How does a binder grip a greasy patch that is ringed with charges? The site considered here, on the N-terminal MTTase domain of the ribosomal protein uS12 methylthiotransferase RimO from Campylobacter jejuni, is a largely helical surface where isoleucine, leucine and tyrosine lie among acidic and basic side chains. A partner has to cover the nonpolar surface without leaving those charges cut off from water and unpaired.

Target sequence: SKLYLMSLGCNKNLVDSEIMLGHLSAYELCDEPSKADVLIVNTCGFIDSAKKESINAILDLHEQRKKDSLLVVTGCLMQRYREELMKELPEVDLFTGVGDYERIDEMILKKTN

Starting design, a 71-residue minibinder: QSPEEKFAKKFIRKMVTWVRVFAKDKDYSFNGDDYKKLFSNPYVLAEFSKLSPSNQKAVLKAYREFLAENQ

Backbone model:
């Protein structure tokens, strides 16, 4: 299966993305959203421009992705805006938080089965 | 559906999402269902102002249609 990962914002978010990738080693990384079976947006809630960029990225990836793919949103934007994001973005298949990185593979498998 | 129409609907979707998700921030403070006041938001207006005249026209048309559908 092919994995597309978008990491937004700061260096901490890049570190967290590497942790998630360590738990997703069975996936082949790809650089084309339209070819991915799983797409993860690791959002940023720290910087105002990154918050807006996170919303745009989610909607852009949904438009680009395959119909049978899984769109996953995680990262620190979820810490402050969880309820709002879940209400306003029905396009997203799985919302996870920063505490879920070690179990991300299990959560994805549960949604794909 | 034309490329301008697709762009315009996507633009409206993004801006409404911004306003609704960030409504509790002071910089984005709208009441919850204030998509009718979308272009009074300074961040939305700034993004709109960057668009070509052709895309601005398409966006305003899409916005009027959006408002009519949500009366």
């Amino acid at each position: 299966s092919k994995l597309y990962l978008m990491s937004l914002g700061c260096n901490k978010n890049l570190v967290d993305s590497e942790i998630m990738l360590g738990h997703l080693s069975a996936y082949e990384l790809c650089d084309e959203p339209s070819k991915a079976d799983v797409l993860i947006v690791n959002t940023c809630g720290f910087i105002d421009s990154a918050k807006k960029e996170s919303i745009n990225a989610i909607l852009d990836l949904h438009e680009q992705r395959k119909k049978d793919s899984l769109l996953v949103v995680t990262g620190c934007l979820m810490q402050r805006y969880r309820e709002e994001l879940m209400k306003e973005l029905p396009e997203v298949d799985l919302f996870t938080g920063v505490g879920d990185y070690e179990r991300i593979d299990e959560m994805i498998l549960k949604k794909t089965n | 559906q034309s490329p301008e129409e697709k762009f315009a609907k996507k633009f409206i979707r993004k801006m409404v999402t911004w306003v609704r998700v960030f409504a509790k921030d002071k910089d984005y403070s709208f009441n919850g269902d204030d998509y009718k006041k979308l272009f009074s938001n300074p961040y939305v207006l700034a993004e709109f102002s960057k668009l070509s005249p052709s895309n601005q026209k398409a966006v305003l048309k899409a916005y009027r249609e959006f408002l009519a559908e949500n009366q």

All structures and binding outcomes here are computed, not measured. Each trial makes one or more swaps in the current lead, which at first is the starting design.

Trial 1. The binder's Thr17, in helix 1, rests against the target's Ile55 and Leu89. What does the longer, greasier side chain of T17M do?

Result: The swap is predicted to be neutral and is not kept. Met17 retains both contacts and reaches the target's Glu88, while nearby contacts shuffle and the binder's Lys14 loses its salt bridge to the target's Asp60. Gains and losses may cancel.

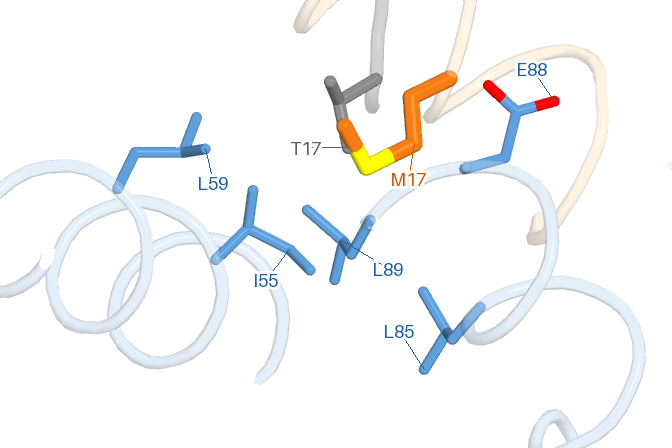
T17M beside the target's Ile55, Glu88 and Leu89, with the old side chain gray, the new one orange and target residues blue. Only one of the repeated predictions is pictured each time, with dashes for its possible hydrogen bonds; only those that persist from model to model count as bonds in the text.

Trial 2. The binder's Arg20, in helix 1, lies against the target's Glu88 and forms a salt bridge with it, while Asn55, in binder helix 4, has no lasting target contact. How do R20K and N55R fare together?

Result: The pair ranks about level with the current lead, which stays. Lys20 makes the same salt bridge and Arg55 finds no steady partner, so the target probably sees little difference.

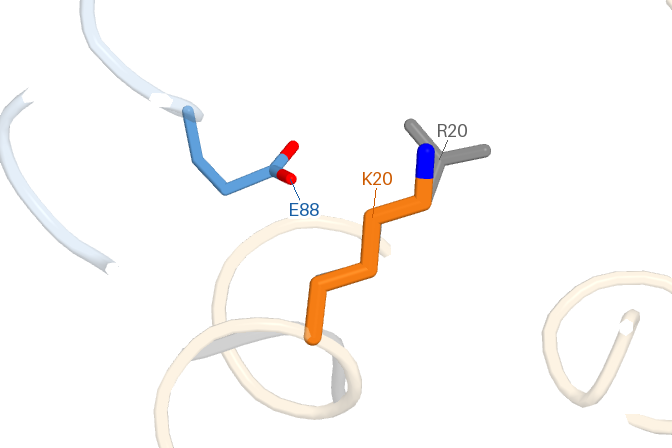
R20K next to the target's Glu88.

Trial 3. In binder helix 1, Phe22 nestles among the target's Lys51, Ile55, Leu77 and Tyr81. The binder's Asp25 pairs with the target's Lys51 and Arg80 and hydrogen-bonds to its Tyr81. What follows from F22D with D25A?

Result: Predicted affinity falls sharply, and both swaps are dropped. The variant cannot be placed reliably on the target. Putting a charge among nonpolar groups and deleting a well-paired carboxylate could each be costly, but this trial cannot separate them.

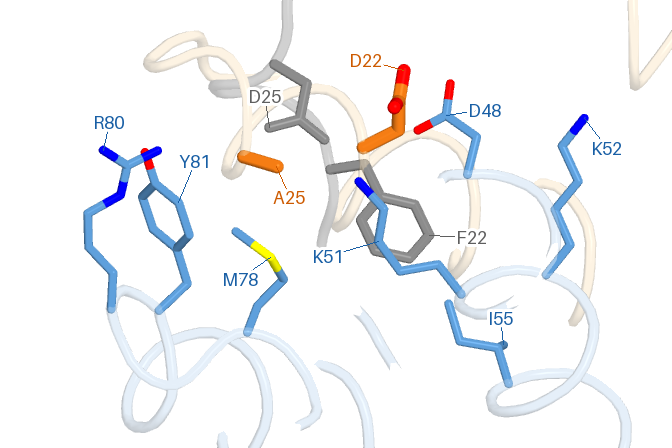
F22D and D25A with the target's Lys51, Ile55, Arg80 and Tyr81.

Trial 4. The binder's Arg20 meets the target's Glu88 with a broad guanidinium group. What happens with R20K alone?

Result: Predicted affinity is essentially unchanged, and so is the current lead. Lys20 preserves the salt bridge, and elsewhere the binder's Lys6 and Lys24 add contacts with the target's Glu63 and Glu84, respectively. Either positive side chain seems to serve at position 20.

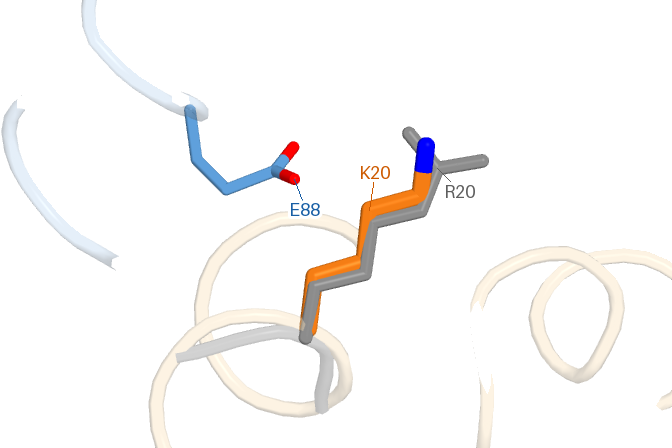
The single swap R20K beside the target's Glu88.

Trial 5. The binder's Thr17 sits on the target's Ile55 and Leu89, and Tyr28, in a binder loop, grazes the target's Lys52. Where does T17Y with Y28D rank?

Result: It ranks far worse and is discarded, with no dependable model of the complex. Since methionine is tolerated at position 17, a rigid ring may be too bulky there, though the new loop charge could also contribute.

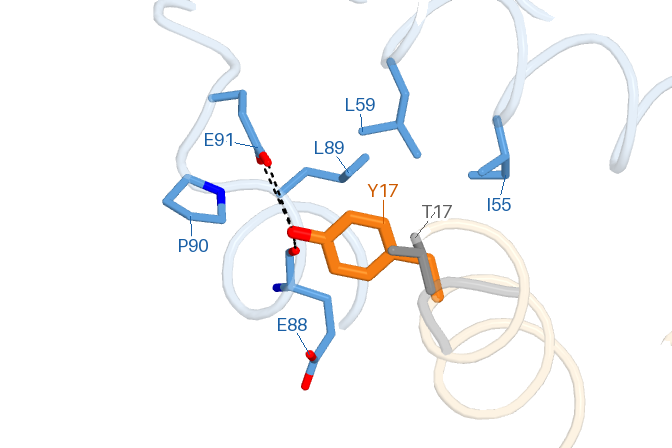
T17Y among the target's Ile55, Leu59, Glu88 and Leu89.

Trial 6. Lys14, in binder helix 1, runs along the target's Asn56 and Leu59 and ends in a salt bridge with its Asp60. Does K14R change the picture?

Result: The ranking hardly moves, and lysine stays. Arg14 holds the salt bridge but gives up the packing, and the binder's Lys10 loses its own bridge to the target's Asp60. Keeping a positive charge here may be enough.

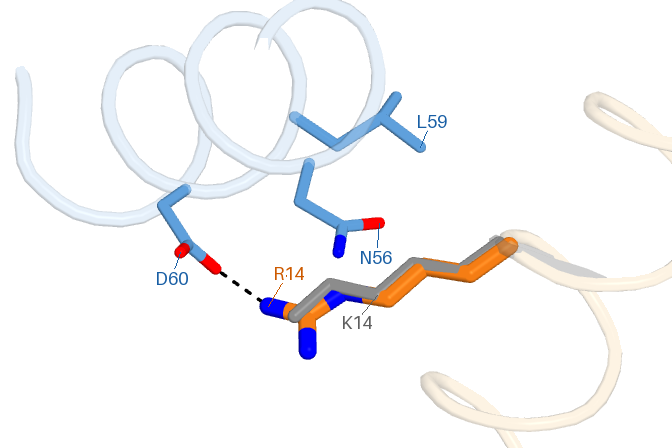
K14R with the target's Asn56, Leu59 and Asp60.

Trial 7. The binder's loop residue Tyr28 only brushes the target's Lys52. What comes of removing its hydroxyl with Y28F?

Result: The swap is expected neither to help nor to hurt, and it is not adopted. Phe28 settles more fully against that lysine, which suggests that neither the hydroxyl nor the closer contact counts for much.

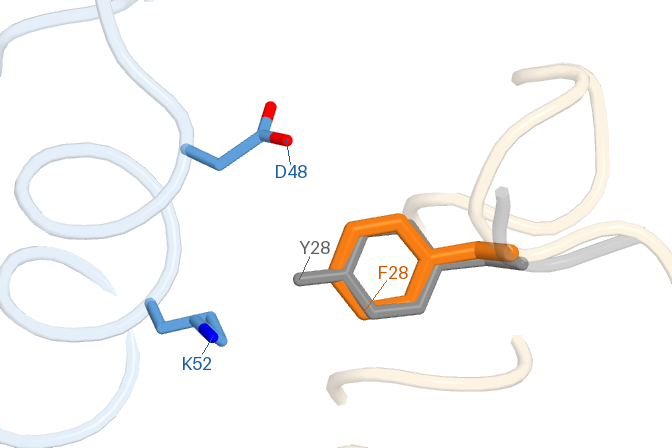
Y28F near the target's Asp48 and Lys52.

Trial 8. The binder's Arg20 pairs with the target's Glu88. One helical turn along, Lys24 pairs with the target's Glu84, leans on its Tyr81 and hydrogen-bonds to the backbone of its Arg80. How do the rings of R20Y and K24H compare?

Result: Together they are predicted to impair binding and are set aside. The bound arrangement is uncertain. Tyrosine is uncharged and histidine mostly so, making lost attraction to the glutamates a plausible cause.

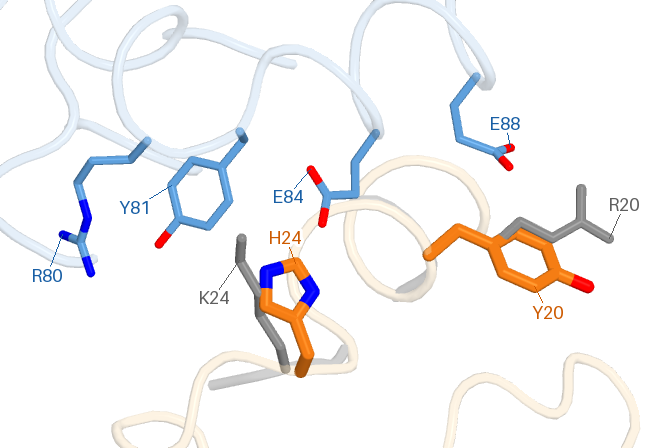
R20Y and K24H with the target's Arg80, Tyr81, Glu84 and Glu88.

Trial 9. The binder's Thr17 touches the target's Ile55 and Leu89. Its neighbor Trp18 covers the target's Lys52, Ile55 and Asn56, hydrogen-bonding to the last. What is the effect of T17V with W18Y?

Result: The pair is predicted to be neutral, leaving the current lead in place. Val17 matches threonine's contacts, as its similar shape would suggest, while Tyr18 keeps only the target's Lys52. Either tryptophan's other contacts are dispensable or valine may offset their loss.

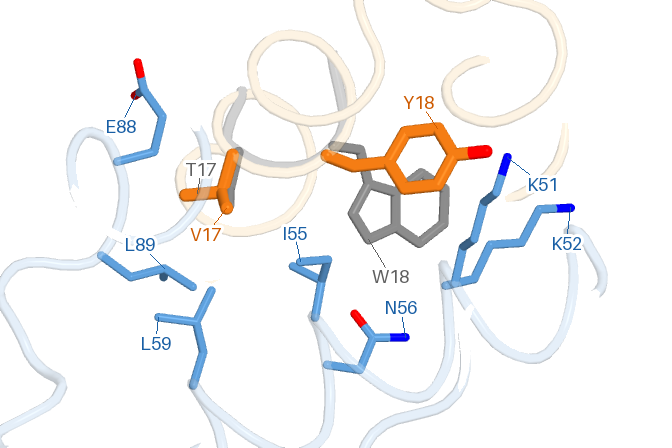
T17V and W18Y with the target's Lys52, Ile55, Asn56 and Leu89.

Trial 10. Tyr43, in binder helix 3, makes glancing contact with the target's Asp48 and Lys52. What does Y43D do beside these opposite charges?

Result: Predicted affinity rises, and this variant becomes the current lead. Asp43 forms a salt bridge with the target's Lys52, and the binder's Lys24 gains packing against the target's Glu84. The new ion pair apparently outweighs any repulsion from the target's nearby Asp48.

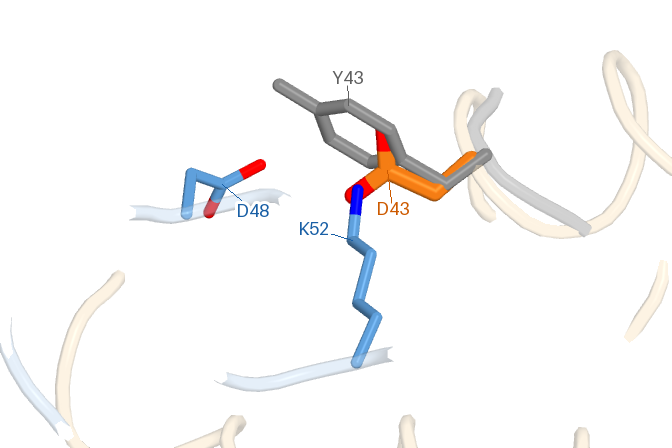
Y43D beside the target's Asp48 and Lys52.

Trial 11. Early in binder helix 1, Lys6 touches the target's Glu63. Further along, Val21 fits among the target's Tyr81, Glu84, Leu85 and Glu88. How does the design respond to K6N with V21Y?

Result: The pair is predicted to be strongly deleterious and is dropped. No trustworthy bound structure emerges. Tyrosine may overfill the space that valine occupies, although an effect of losing Lys6 cannot be excluded.

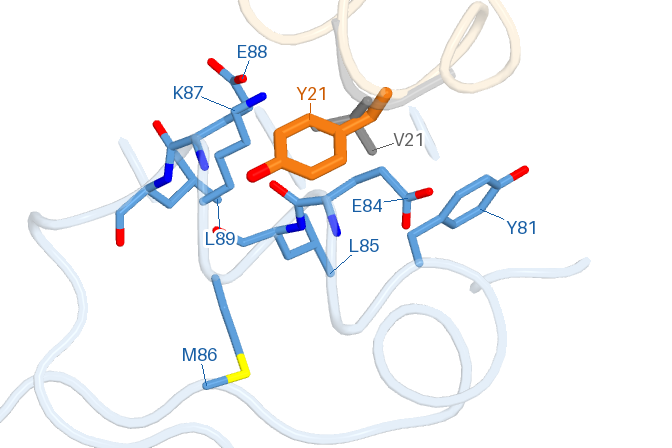
V21Y, overlaid on the earlier design's pose, with the target's Tyr81, Glu84, Leu85 and Glu88.

Trial 12. Lys10, in binder helix 1, forms salt bridges with the target's Asp60 and Glu63, whereas the binder's loop residue Asn41 has no regular partner on the target. What do K10S and N41E bring?

Result: The variant ranks better, and both swaps join Y43D in the current lead. Ser10 just skims the target's Asp60, Glu41 makes no lasting contact, and the binder's Lys24 loses its links to the target's Arg80 and Glu84. These contacts do not explain the gain.

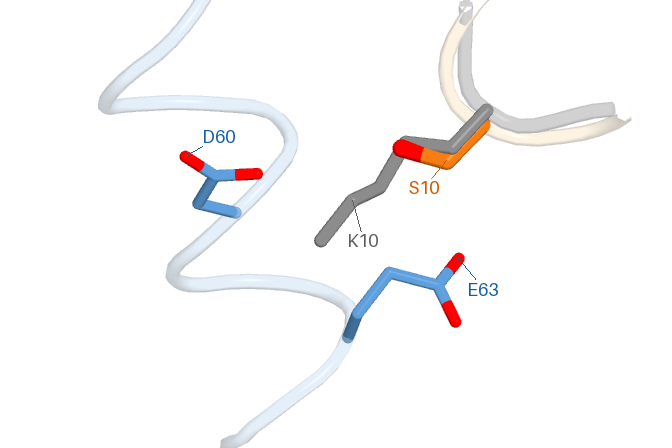
K10S with the target's Asp60 and Glu63.

Trial 13. The binder's Phe22 now lies against the target's Lys51, Lys52, Ile55 and Tyr81, and the binder's Asp43 pairs with that same Lys52. What if F22R and D43I are made together?

Result: They are expected to hurt a great deal, and neither is kept. Arg22 leaves the ring's former partners for a salt bridge with the target's Asp48. Ile43 still touches the target's Lys52 but cannot pair with its charge, and the binder's Trp18 loses hold of the target's Asn56. The new bridge probably cannot repay these combined losses.

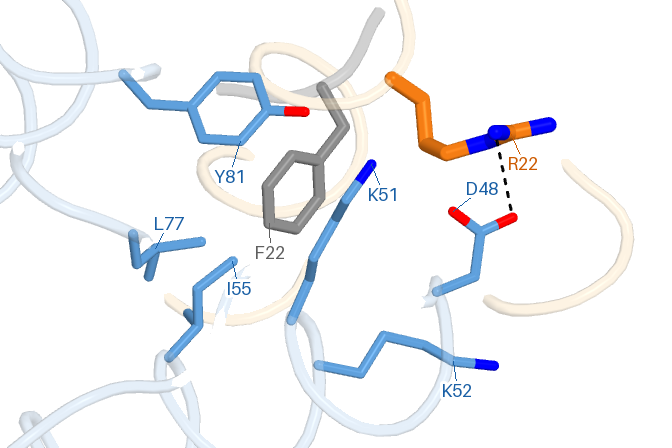
F22R with the target's Asp48, Lys51, Lys52, Ile55 and Tyr81.

Trial 14. The binder's Trp18 and Phe22 both contact the target's Lys52 and Ile55, with the first also reaching its Asn56 and the second its Lys51 and Tyr81. How does W18V with F22D fare?

Result: Predicted affinity drops steeply, and the current lead stands. The variant has no convincing placement on the target. Removing both rings likely uncovers much of the nonpolar patch. Every variant lacking Phe22 ranks far worse, though each carries a second swap.

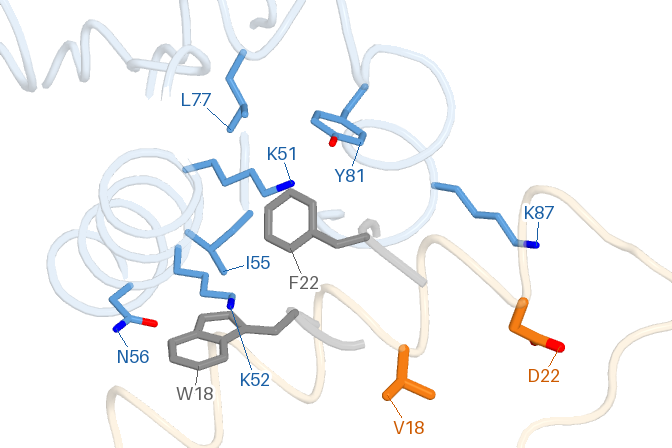
W18V and F22D, overlaid on the earlier design's pose, with the target's Lys52, Ile55, Asn56 and Tyr81.

Trial 15. The binder's Arg20 pairs with the target's Glu88, and the adjacent Val21 sits among the target's Tyr81, Glu84, Leu85 and Glu88. What happens with R20K and V21I?

Result: The pair is predicted to improve binding and enters the current lead. Lys20 keeps the salt bridge, while Ile21 retains valine's contacts and also reaches the target's Ile55. The binder's Lys24 gains contacts with the target's Arg80, Tyr81 and Glu84. Because R20K alone is neutral in the starting design, isoleucine's extra carbon is the likelier cause, though it is not tested separately.

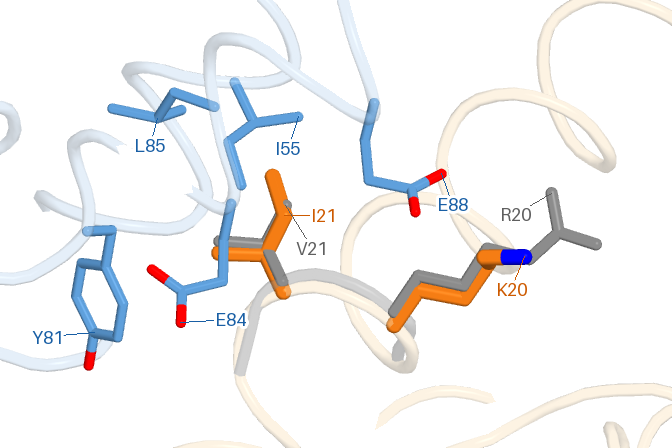
R20K and V21I with the target's Ile55, Tyr81, Glu84, Leu85 and Glu88.

Trial 16. Asn31 lies in a binder loop with no persistent target contact. Does N31K matter?

Result: The variant ranks worse, so asparagine stays. Lys31 has no steady contact either, but the binder's Lys26 now lies near the target's like-charged Lys52, and the binder's Ile21 slips off the target's Ile55. The effect seems indirect, perhaps through charge or loop shape.

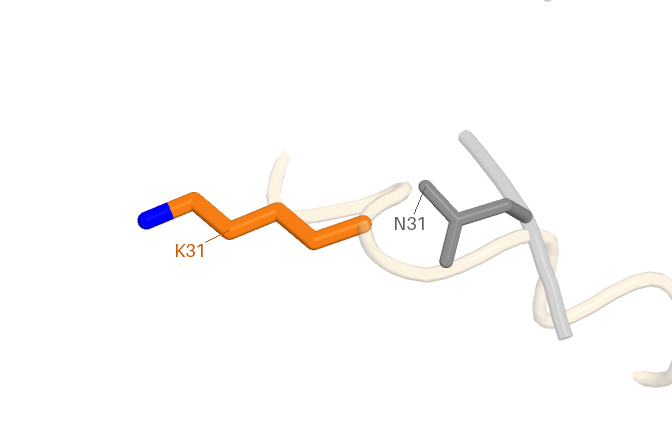
N31K, with the old binder overlaid on the new pose and no target residue near enough to draw.

Trial 17. In the current lead, neither the loop residue Tyr28 nor Asp33, in helix 2, consistently touches the target. What is the outcome of Y28F with D33N?

Result: Predicted affinity falls, and the pair is not kept. Neither new residue engages the target. The binder's Lys26 gains a salt bridge to the target's Glu84, but the binder's Ile21 loses the target's Ile55, and Lys24 of the binder loses the target's Arg80 and Tyr81. The earlier neutrality of Y28F points tentatively to an indirect effect of D33N.

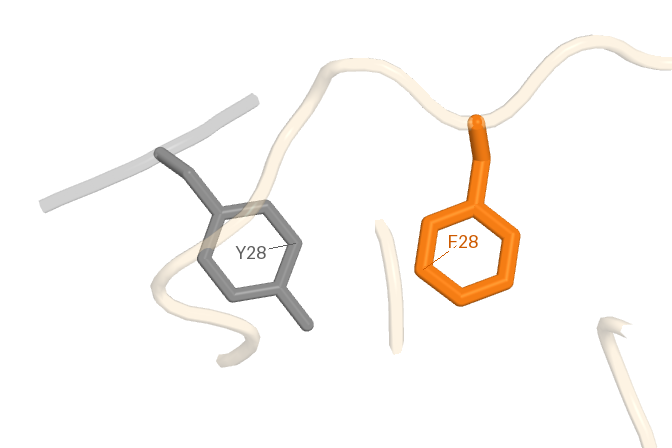
Y28F, with the old binder overlaid on the new pose and no target residue within drawing range.

The best design overall comes from trial 15. It carries K10S, R20K, V21I, N41E and Y43D, ranks far better than the start and has a confidently predicted interface.

Final sequence: QSPEEKFAKSFIRKMVTWVKIFAKDKDYSFNGDDYKKLFSEPDVLAEFSKLSPSNQKAVLKAYREFLAENQ

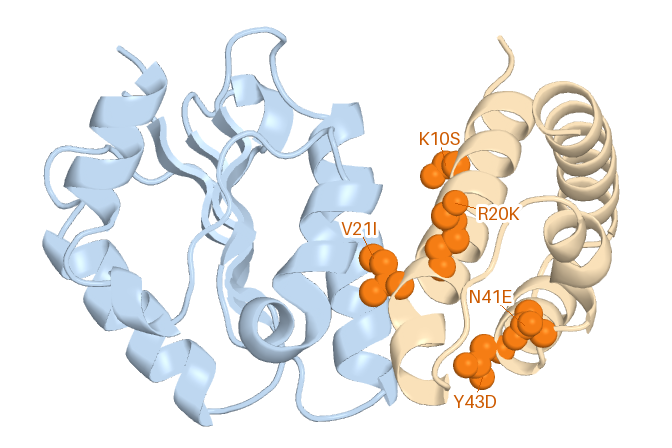
The final complex, with the target pale blue, the binder pale orange and side chains that differ from the start as orange spheres.

The predictions favor a binder that lays one helix across the target's Ile55, Tyr81, Leu85 and Leu89. At its center are an aromatic residue at binder position 18, phenylalanine at 22 and a branched aliphatic residue at 21, preferably isoleucine. Position 17 accepts threonine or methionine, and valine alongside Tyr18.

Around that center, they favor matched charges: lysine or arginine at binder positions 14 and 20 for the target's Asp60 and Glu88, lysine at 24 for its Glu84, aspartate at 25 for its Lys51 and Arg80, and aspartate at 43 for its Lys52. The binder's Arg13, never varied, pairs with the target's Glu91, whereas the salt bridges from position 10 appear dispensable.

Judging from paired swaps, the predictions disfavor a charge at binder position 22, tyrosine at 17 or 21, and removal of the charges at 20, 24 and 25. They also counsel caution in making the binder more positive around positions 31 and 33, even though neither steadily touches the target.